Researcher: The target is a leucine-rich repeat domain-containing protein from Eubacterium callanderi, possibly just one domain of it. The binder is a nanobody, numbered sequentially along its chain.

Target sequence: MLKYIYLPSKIKTIAENAFYFSGVAELKLPESLEIIGDSAFYVCKNLEYVEIPKNVKSIGSHAFKSCSRLKTLVIKNDPEYIGDHIVSENTLIRCYKGSVVDQYCQKSNLNMEYL

Starting nanobody: QVQLVESGGGLVQAGDSLRLSCAASGRIYSFSAFGWFRQALGKEREFVAVISWGDGKTYYTDSVKGRFTISRDNAKNTVYLQMNSLKPEDTAVYYCARVVLLGGSSFDSDNARYYWGQGTQVTVSS

This is the structural model for those sequences.
């Protein structure tokens, strides 16, 4: 249903399940964002690309799981918490070598590429 | 990054108690986690206890269960380790750690990233 979702520029939190099973296809996460809740974008089948803003400290479990068209998730910062199964196995995570995210991808055997 | 300052170590006799403190500076979130590790001379650093800041859930290594208690004080941004019934084998440098949990709802010491304090010496004489 919703192809475009407006997120206010000062929002700090996307709640658990906020966009669960939504039709969102174009998503720009605001730079103010600090928390992406558990399953926030679970089963968002139309998402193809997401960049995580630099101030995000927590990425909840299953946050982008079953996003069947999600080709790339870019994470340039070091979150203080990363939940279980944040993407499905076919999503490419792009991160910095030696980062927290690098360690997460290695332990979870996720597809990844260094920035 | 959160800075950690440990205090409360010292020399005690077997059977005594000590309370270690770890003052954390910087912003702390409900999803933050903190722990205590220790390193005896000539041995590898080992897990002692961890606490989740938000819900206060705790995990302990088996050798300290029933004797040590980890706790936190939200108002003072401080983590404590109450060590009772101390034994000579508890002698070690104790390190406070900021724990970044990676991909798990339960604590797994091998699936985390740690940021260490400076350490405080605890010596338990017989």
């Amino acid at each position: 249903m919703l192809k475009y979702i407006y997120l206010p520029s000062k929002i700090k939190t996307i709640a658990e399940n906020a966009f669960y099973f939504s039709g969102v296809a174009e998503l720009k996460l605001p730079e103010s964002l600090e928390i992406i809740g558990d399953s926030a974008f679970y089963v968002c089948k139309n998402l193809e690309y997401v960049e995580i803003p630099k101030n995000v400290k927590s990425i909840g479990s299953h946050a982008f799981k079953s996003c069947s068209r999600l080709k790339t998730l870019v994470i340039k910062n070091d979150p203080e918490y990363i939940g279980d199964h944040i993407v499905s196995e076919n999503t490419l995570i792009r991160c910095y070598k030696g980062s927290v995210v690098d360690q997460y991808c290695q332990k979870s055997n996720l597809n990844m590429e260094y920035l | 990054q959160v800075q950690l300052v440990e205090s409360g170590g010292g020399l005690v006799q077997a059977g005594d108690s000590l309370r270690l403190s770890c003052a954390a500076s910087g912003r702390i979130y409900s999803f933050s986690a903190f722990g205590w590790f220790r390193q005896a001379l000539g041995k590898e650093r080992e897990f002692v206890a961890v606490i989740s800041w938000g819900d206060g859930k705790t995990y302990y290594t088996d050798s300290v269960k029933g004797r040590f208690t980890i706790s936190r004080d939200n108002a003072k941004n401080t983590v404590y380790l109450q060590m009772n019934s101390l034994k000579p084998e508890d002698t070690a440098v104790y390190y406070c750690a900021r724990v970044v949990l990676l991909g798990g709802s339960s604590f797994d010491s091998d699936n985390a990233r740690y940021y260490w304090g400076q350490g405080t010496q605890v010596t338990v004489s017989s």

Where does the nanobody sit?

Modeller: On target loops that include Glu34, Ile35, Lys57, Ser58 and the stretch from Asp78 to Asp84, and on a helical patch formed by Val100, Gln103, Tyr104 and Lys107. CDR1 lies against the loops, while CDR3 reaches both loops and helix. All structures and binding effects here are predicted by computer, not measured in a laboratory.

Researcher: The first step changes the binder's leucine 102 to tyrosine and glycine 104 to phenylalanine, both in CDR3. What happens?

Modeller: A large predicted loss. Leu102 rests against the target's Gln103 and Tyr104, and Gly104 just grazes the target loop around Ile82. With both rings added, no reliable pose emerges. Crowding is plausible, but neither change can be singled out.

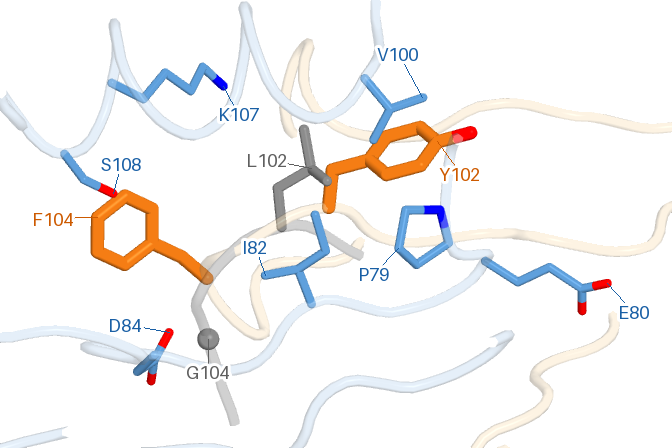
Leucine 102 to tyrosine and glycine 104 to phenylalanine near target Ile82, Asp84 and Val100, with old side chains gray, new ones orange and target residues blue. Only one of the repeated predictions is pictured each time, with dashes for its possible hydrogen bonds; the text goes by what most predictions agree on, which may be fewer bonds.

Researcher: What about tyrosine 29 to tryptophan with phenylalanine 31 to tyrosine, in CDR1?

Modeller: The pair is far inferior by the score, and its placement is uncertain. Tyr29 lies against the target's Lys57 and Glu80, while Phe31 nestles among Ile35, Lys57, Ser58, Glu80 and Tyr81. A larger ring or an extra hydroxyl may not fit there.

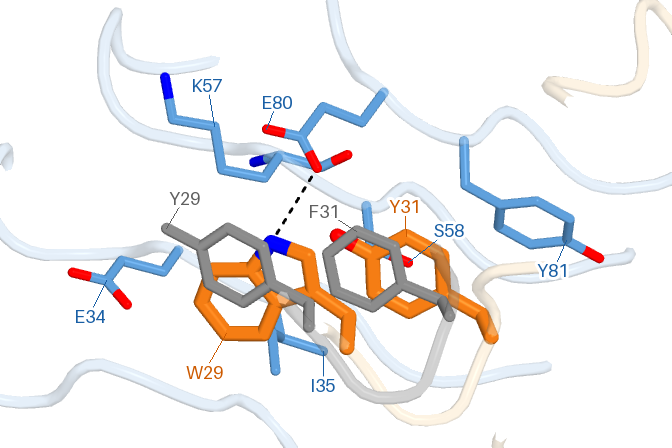
Tyrosine 29 to tryptophan and phenylalanine 31 to tyrosine, with target Ile35, Lys57, Glu80 and Tyr81.

Researcher: And tyrosine 29 to phenylalanine with the binder's valine 100 to phenylalanine, in CDR3?

Modeller: A predicted gain, making this the new baseline. Phe29 keeps the target's Lys57 but lets go of Glu80. Where the valine met only Glu80, Phe100 also covers the target's Pro79 and Val100. The binder's Leu101 adds a backbone hydrogen bond with Glu80, and Leu102 reaches the target's Val100. Covering more nonpolar surface probably helps, though the two changes share the credit.

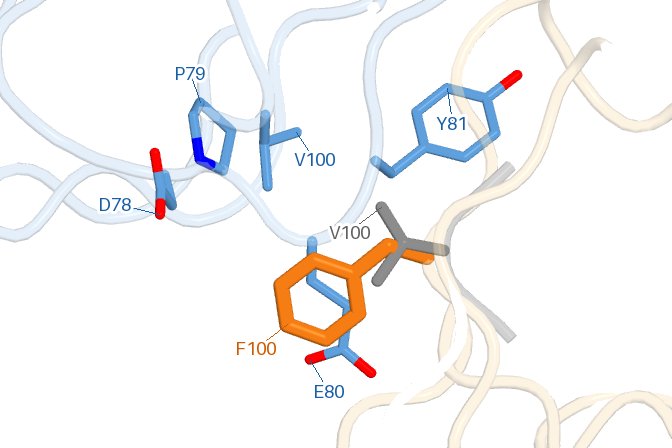
Valine 100 to phenylalanine, with target Pro79, Glu80 and Val100.

Researcher: How does serine 105 to arginine, in CDR3, fare?

Modeller: It is far inferior to the baseline by the score. The serine brushes the target's Tyr81, and the arginine instead brushes Asp84, without a salt bridge despite their opposite charges. These faint contacts don't explain the drop.

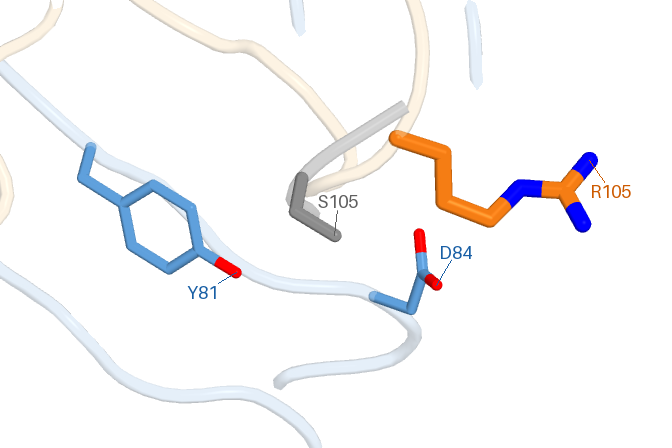
Serine 105 to arginine, with target Tyr81 and Asp84.

Researcher: What of leucine 102 to tyrosine with serine 105 to asparagine?

Modeller: A predicted loss. Tyr102 gives up the target's Ile82 and Gln103 and reaches Lys107, while Asn105 has no lasting contact. Salt bridges appear from the binder's Asp108 to Lys107 and from its Arg113 to the target's Asp78. However, the binder loses hydrogen bonds from Ser32 to Glu80 and from Ala112 to Gln103, and Phe100 leaves Pro79. The new charge pairs apparently don't compensate.

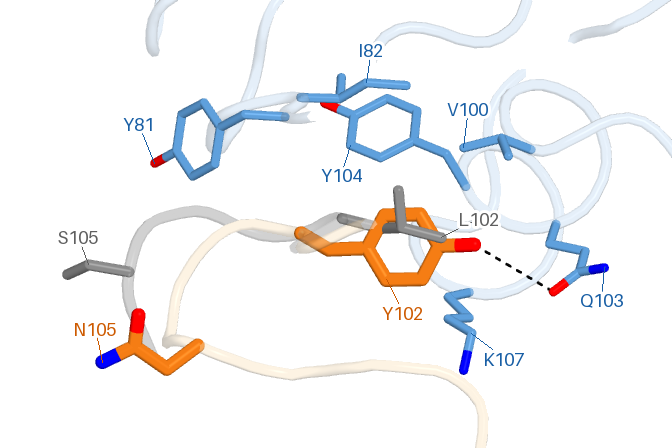
Leucine 102 to tyrosine and serine 105 to asparagine, with target Tyr81, Ile82, Tyr104 and Lys107.

Researcher: Next is leucine 102 to glutamate with aspartate 110 to proline, also in CDR3.

Modeller: The predicted loss is large, with no dependable pose. Leu102 sits among the target's Ile82, Val100, Gln103 and Tyr104, a largely nonpolar setting where a charge is probably costly. Asp110 hardly meets the target's Gln103 and Lys107, but proline there could still bend the loop.

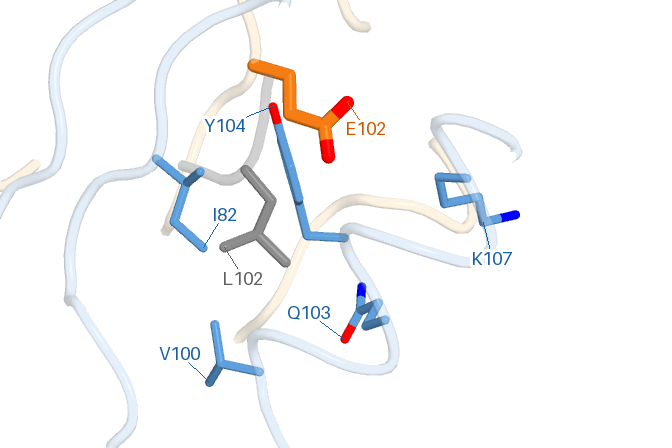
Leucine 102 to glutamate, laid onto the earlier design's pose, with target Ile82, Val100, Gln103 and Tyr104.

Researcher: And leucine 102 to tyrosine by itself?

Modeller: By the score, it is far inferior. The ring again trades the target's Ile82 for Lys107. The binder's Asp108 gains a hydrogen bond to Gln103 and its Arg113 a salt bridge with Asp78, but Phe31 and Ser32 lose Glu80, and Phe100 loses Pro79. This isolates the tyrosine, whose bulk seems to shift the binder's hold on the target loop.

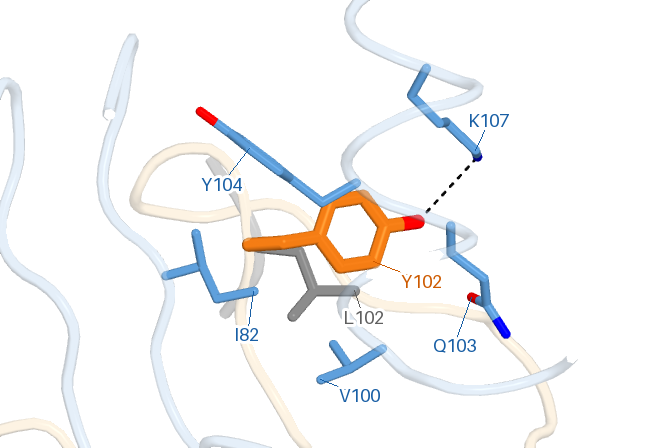
Leucine 102 to tyrosine, with target Ile82, Val100, Tyr104 and Lys107.

Researcher: What comes of serine 32 to isoleucine, in CDR1, with leucine 102 to aspartate?

Modeller: A large predicted loss, and the binder cannot be placed with confidence. Isoleucine lacks the hydroxyl that Ser32 offers the target's Glu80, and aspartate brings charge to the leucine's greasy seat. Either could be responsible.

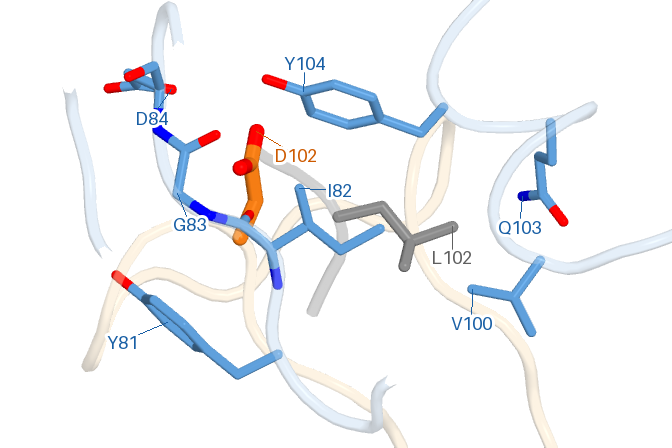
Leucine 102 to aspartate, laid onto the earlier design's pose, with target Ile82, Val100 and Tyr104.

Researcher: How about phenylalanine 100 to methionine with tyrosine 115 to histidine, in CDR3?

Modeller: That scores as far inferior, with no trustworthy pose. Flexible methionine may cover the target's Pro79, Glu80 and Val100 less well than a flat ring. Tyr115 only skims the target's Asp78 and Val100, though its replacement could matter too.

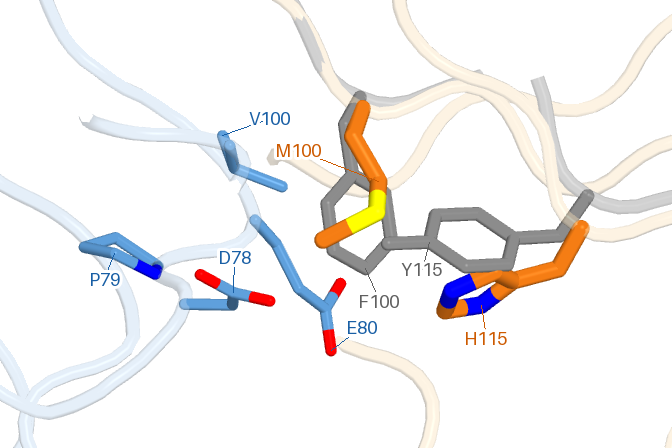
Phenylalanine 100 to methionine and tyrosine 115 to histidine, with target Asp78, Pro79, Glu80 and Val100.

Researcher: And phenylalanine 100 to tryptophan?

Modeller: This single change brings a large predicted loss and leaves the pose in doubt. Being aromatic is not enough: the space by the target's Pro79 and Val100 seems to accept one ring but not two fused ones.

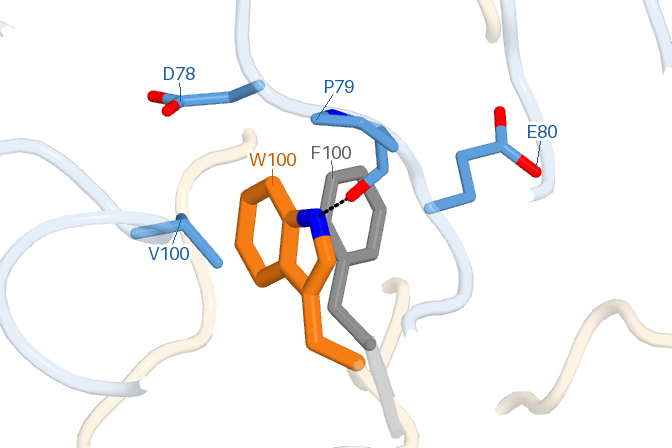
Phenylalanine 100 to tryptophan, with target Pro79, Glu80 and Val100.

Researcher: What does phenylalanine 31 to valine do?

Modeller: It is far inferior by the score, and no convincing pose remains. Phe31 bridges the target's Ile35, Lys57, Ser58, Glu80 and Tyr81. Valine is also hydrophobic, but probably too short to join these neighbouring loops.

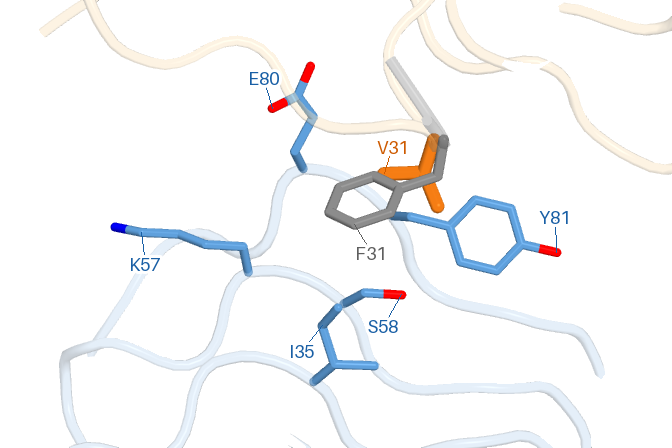
Phenylalanine 31 to valine, laid onto the earlier design's pose, with target Ile35, Lys57, Ser58, Glu80 and Tyr81.

Researcher: And serine 109 to proline, in CDR3?

Modeller: It is superior by the score and becomes the baseline. Neither residue holds a steady contact with the target, and the binder's Phe100 even slips off the target's Val100, so contacts don't account for it. Proline restricts the backbone and may steady CDR3 in a useful shape.

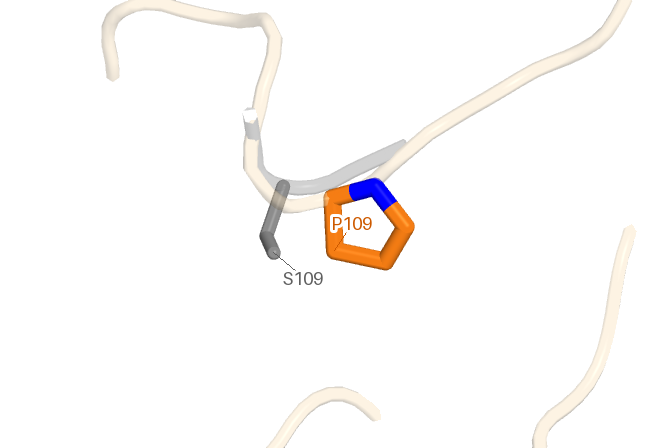
Serine 109 to proline, with no target residue close enough to be drawn.

Researcher: What about serine 105 to arginine with serine 106 to threonine?

Modeller: Together they give a predicted gain and are carried forward. Ser105 has a backbone hydrogen bond to the target's Asp84, whereas Arg105 has one to Tyr81 and also lies against that residue. Thr106, like the serine, makes no persistent contact. The binder's Gly104 swaps its bond to Asp84 for a backbone pairing with Ile82, and Leu102 leaves the target's Tyr104. Since this arginine alone is a large predicted loss on the earlier baseline, its fit presumably depends on Pro109, Thr106 or both.

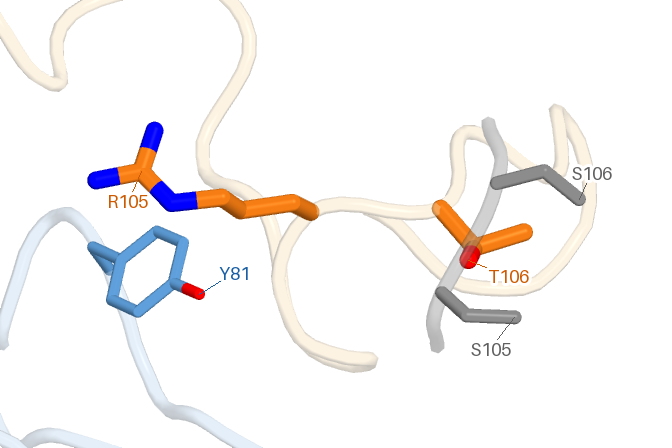
Serine 105 to arginine and serine 106 to threonine, with the old binder laid onto the new pose beside target Tyr81.

Researcher: Then serine 32 to threonine with leucine 101 to phenylalanine?

Modeller: A large loss is predicted. Phe101 keeps the leucine's backbone bonds with the target's Glu80 and Ile82 and its contact with Tyr81. But Thr32 only grazes Glu80, where serine makes a hydrogen bond, and the binder's Gly104 loses its pairing with Ile82. Those missing bonds may explain it, whichever change causes their loss.

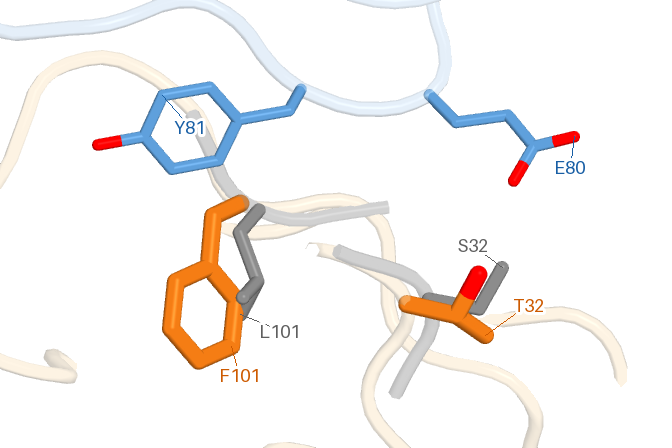
Serine 32 to threonine and leucine 101 to phenylalanine, with target Glu80 and Tyr81.

Researcher: How does phenylalanine 29 to leucine compare?

Modeller: Far inferior by the score, without a reliable pose. Phe29 leans on the target's Lys57, as the original tyrosine does. An aromatic face can lie along lysine's carbon chain and attract its charge, which leucine presumably cannot match.

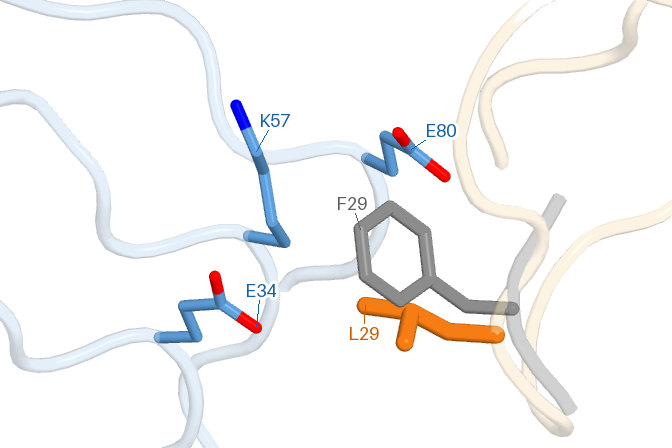
Phenylalanine 29 to leucine, with target Glu34, Lys57 and Glu80.

Researcher: And arginine 27 to serine with serine 32 to aspartate, both in CDR1?

Modeller: The result is a large predicted loss and an unresolved placement. Serine cannot replace Arg27's salt bridge with the target's Glu34, and Asp32 would put a negative charge beside Glu80. Both are plausible causes.

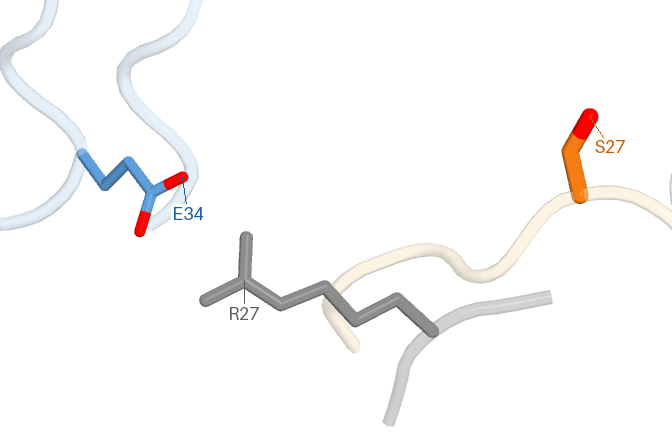
Arginine 27 to serine, laid onto the earlier design's pose, with target Glu34.

Researcher: What of phenylalanine 31 to methionine with asparagine 111 to tyrosine, in CDR3?

Modeller: The score marks it far inferior, and the pose is unsettled. Methionine removes the ring seated between the target's Ile35 and Tyr81, while tyrosine adds bulk where Asn111 meets the target's Lys107. Their effects can't be separated.

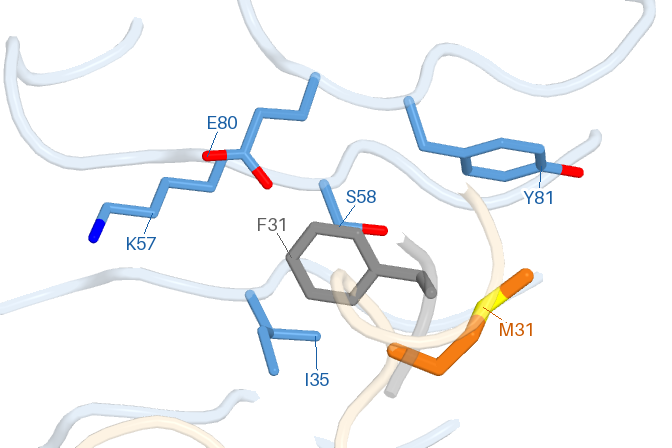
Phenylalanine 31 to methionine, with target Ile35, Lys57, Ser58, Glu80 and Tyr81.

Researcher: And phenylalanine 31 to tryptophan with phenylalanine 100 to valine?

Modeller: A large predicted loss, with no credible pose. Tryptophan may overfill Phe31's niche, and valine restores the short starting side chain, which reaches the target's Glu80 but not Pro79. Either or both could contribute.

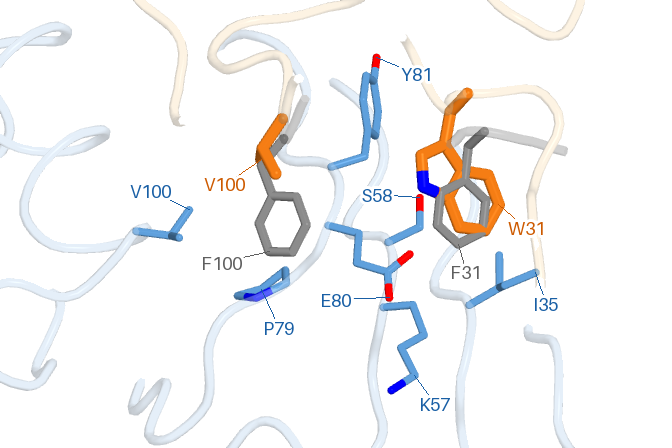
Phenylalanine 31 to tryptophan and phenylalanine 100 to valine, with target Ile35, Pro79, Glu80 and Tyr81.

Researcher: Which design comes out best overall?

Modeller: The one combining tyrosine 29 to phenylalanine, valine 100 to phenylalanine, serine 105 to arginine, serine 106 to threonine and serine 109 to proline. It is far superior to the start by the score, and its predicted interface is confident.

Final nanobody: QVQLVESGGGLVQAGDSLRLSCAASGRIFSFSAFGWFRQALGKEREFVAVISWGDGKTYYTDSVKGRFTISRDNAKNTVYLQMNSLKPEDTAVYYCARVFLLGGRTFDPDNARYYWGQGTQVTVSS

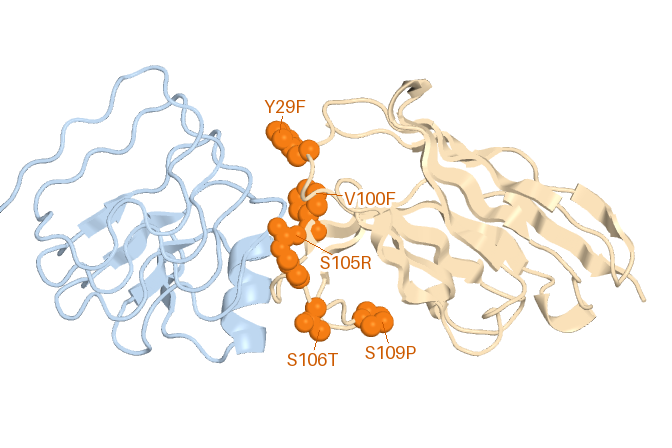
The whole final complex, with the target pale blue, the binder pale orange and the side chains that differ from the start as orange spheres.

Researcher: So what does this target want from a binder?

Modeller: The predictions favor a close hold on the target loop from Pro79 to Ile82. The binder's Ser32 and Arg98 meet Glu80 with a hydrogen bond and a salt bridge, while the backbones of Leu101 and Gly104 pair with the loop. Around these, they favor single aromatic rings: Phe29 against the target's Lys57, Phe31 between Ile35 and Tyr81, and Phe100 over Pro79 and Val100. Position 102 suits leucine, against the target's Ile82, Val100 and Gln103.

At the edges, the favored design keeps Arg27 on the target's Glu34, Asn111 on Lys107, and Ala112 and Arg113 on Gln103, though none is changed alone. Proline is favored at binder position 109, away from the target, and Arg105 against Tyr81 is favored only in the company of Pro109 and Thr106.

The clearest things to avoid are leucine at 29, valine at 31, tryptophan at 100 and tyrosine at 102. Acids at 102 and replacements for Ser32 also look unfavorable, but only in paired changes. Added salt bridges are not expected to make up for a loosened hold on the target's Pro79 and Glu80.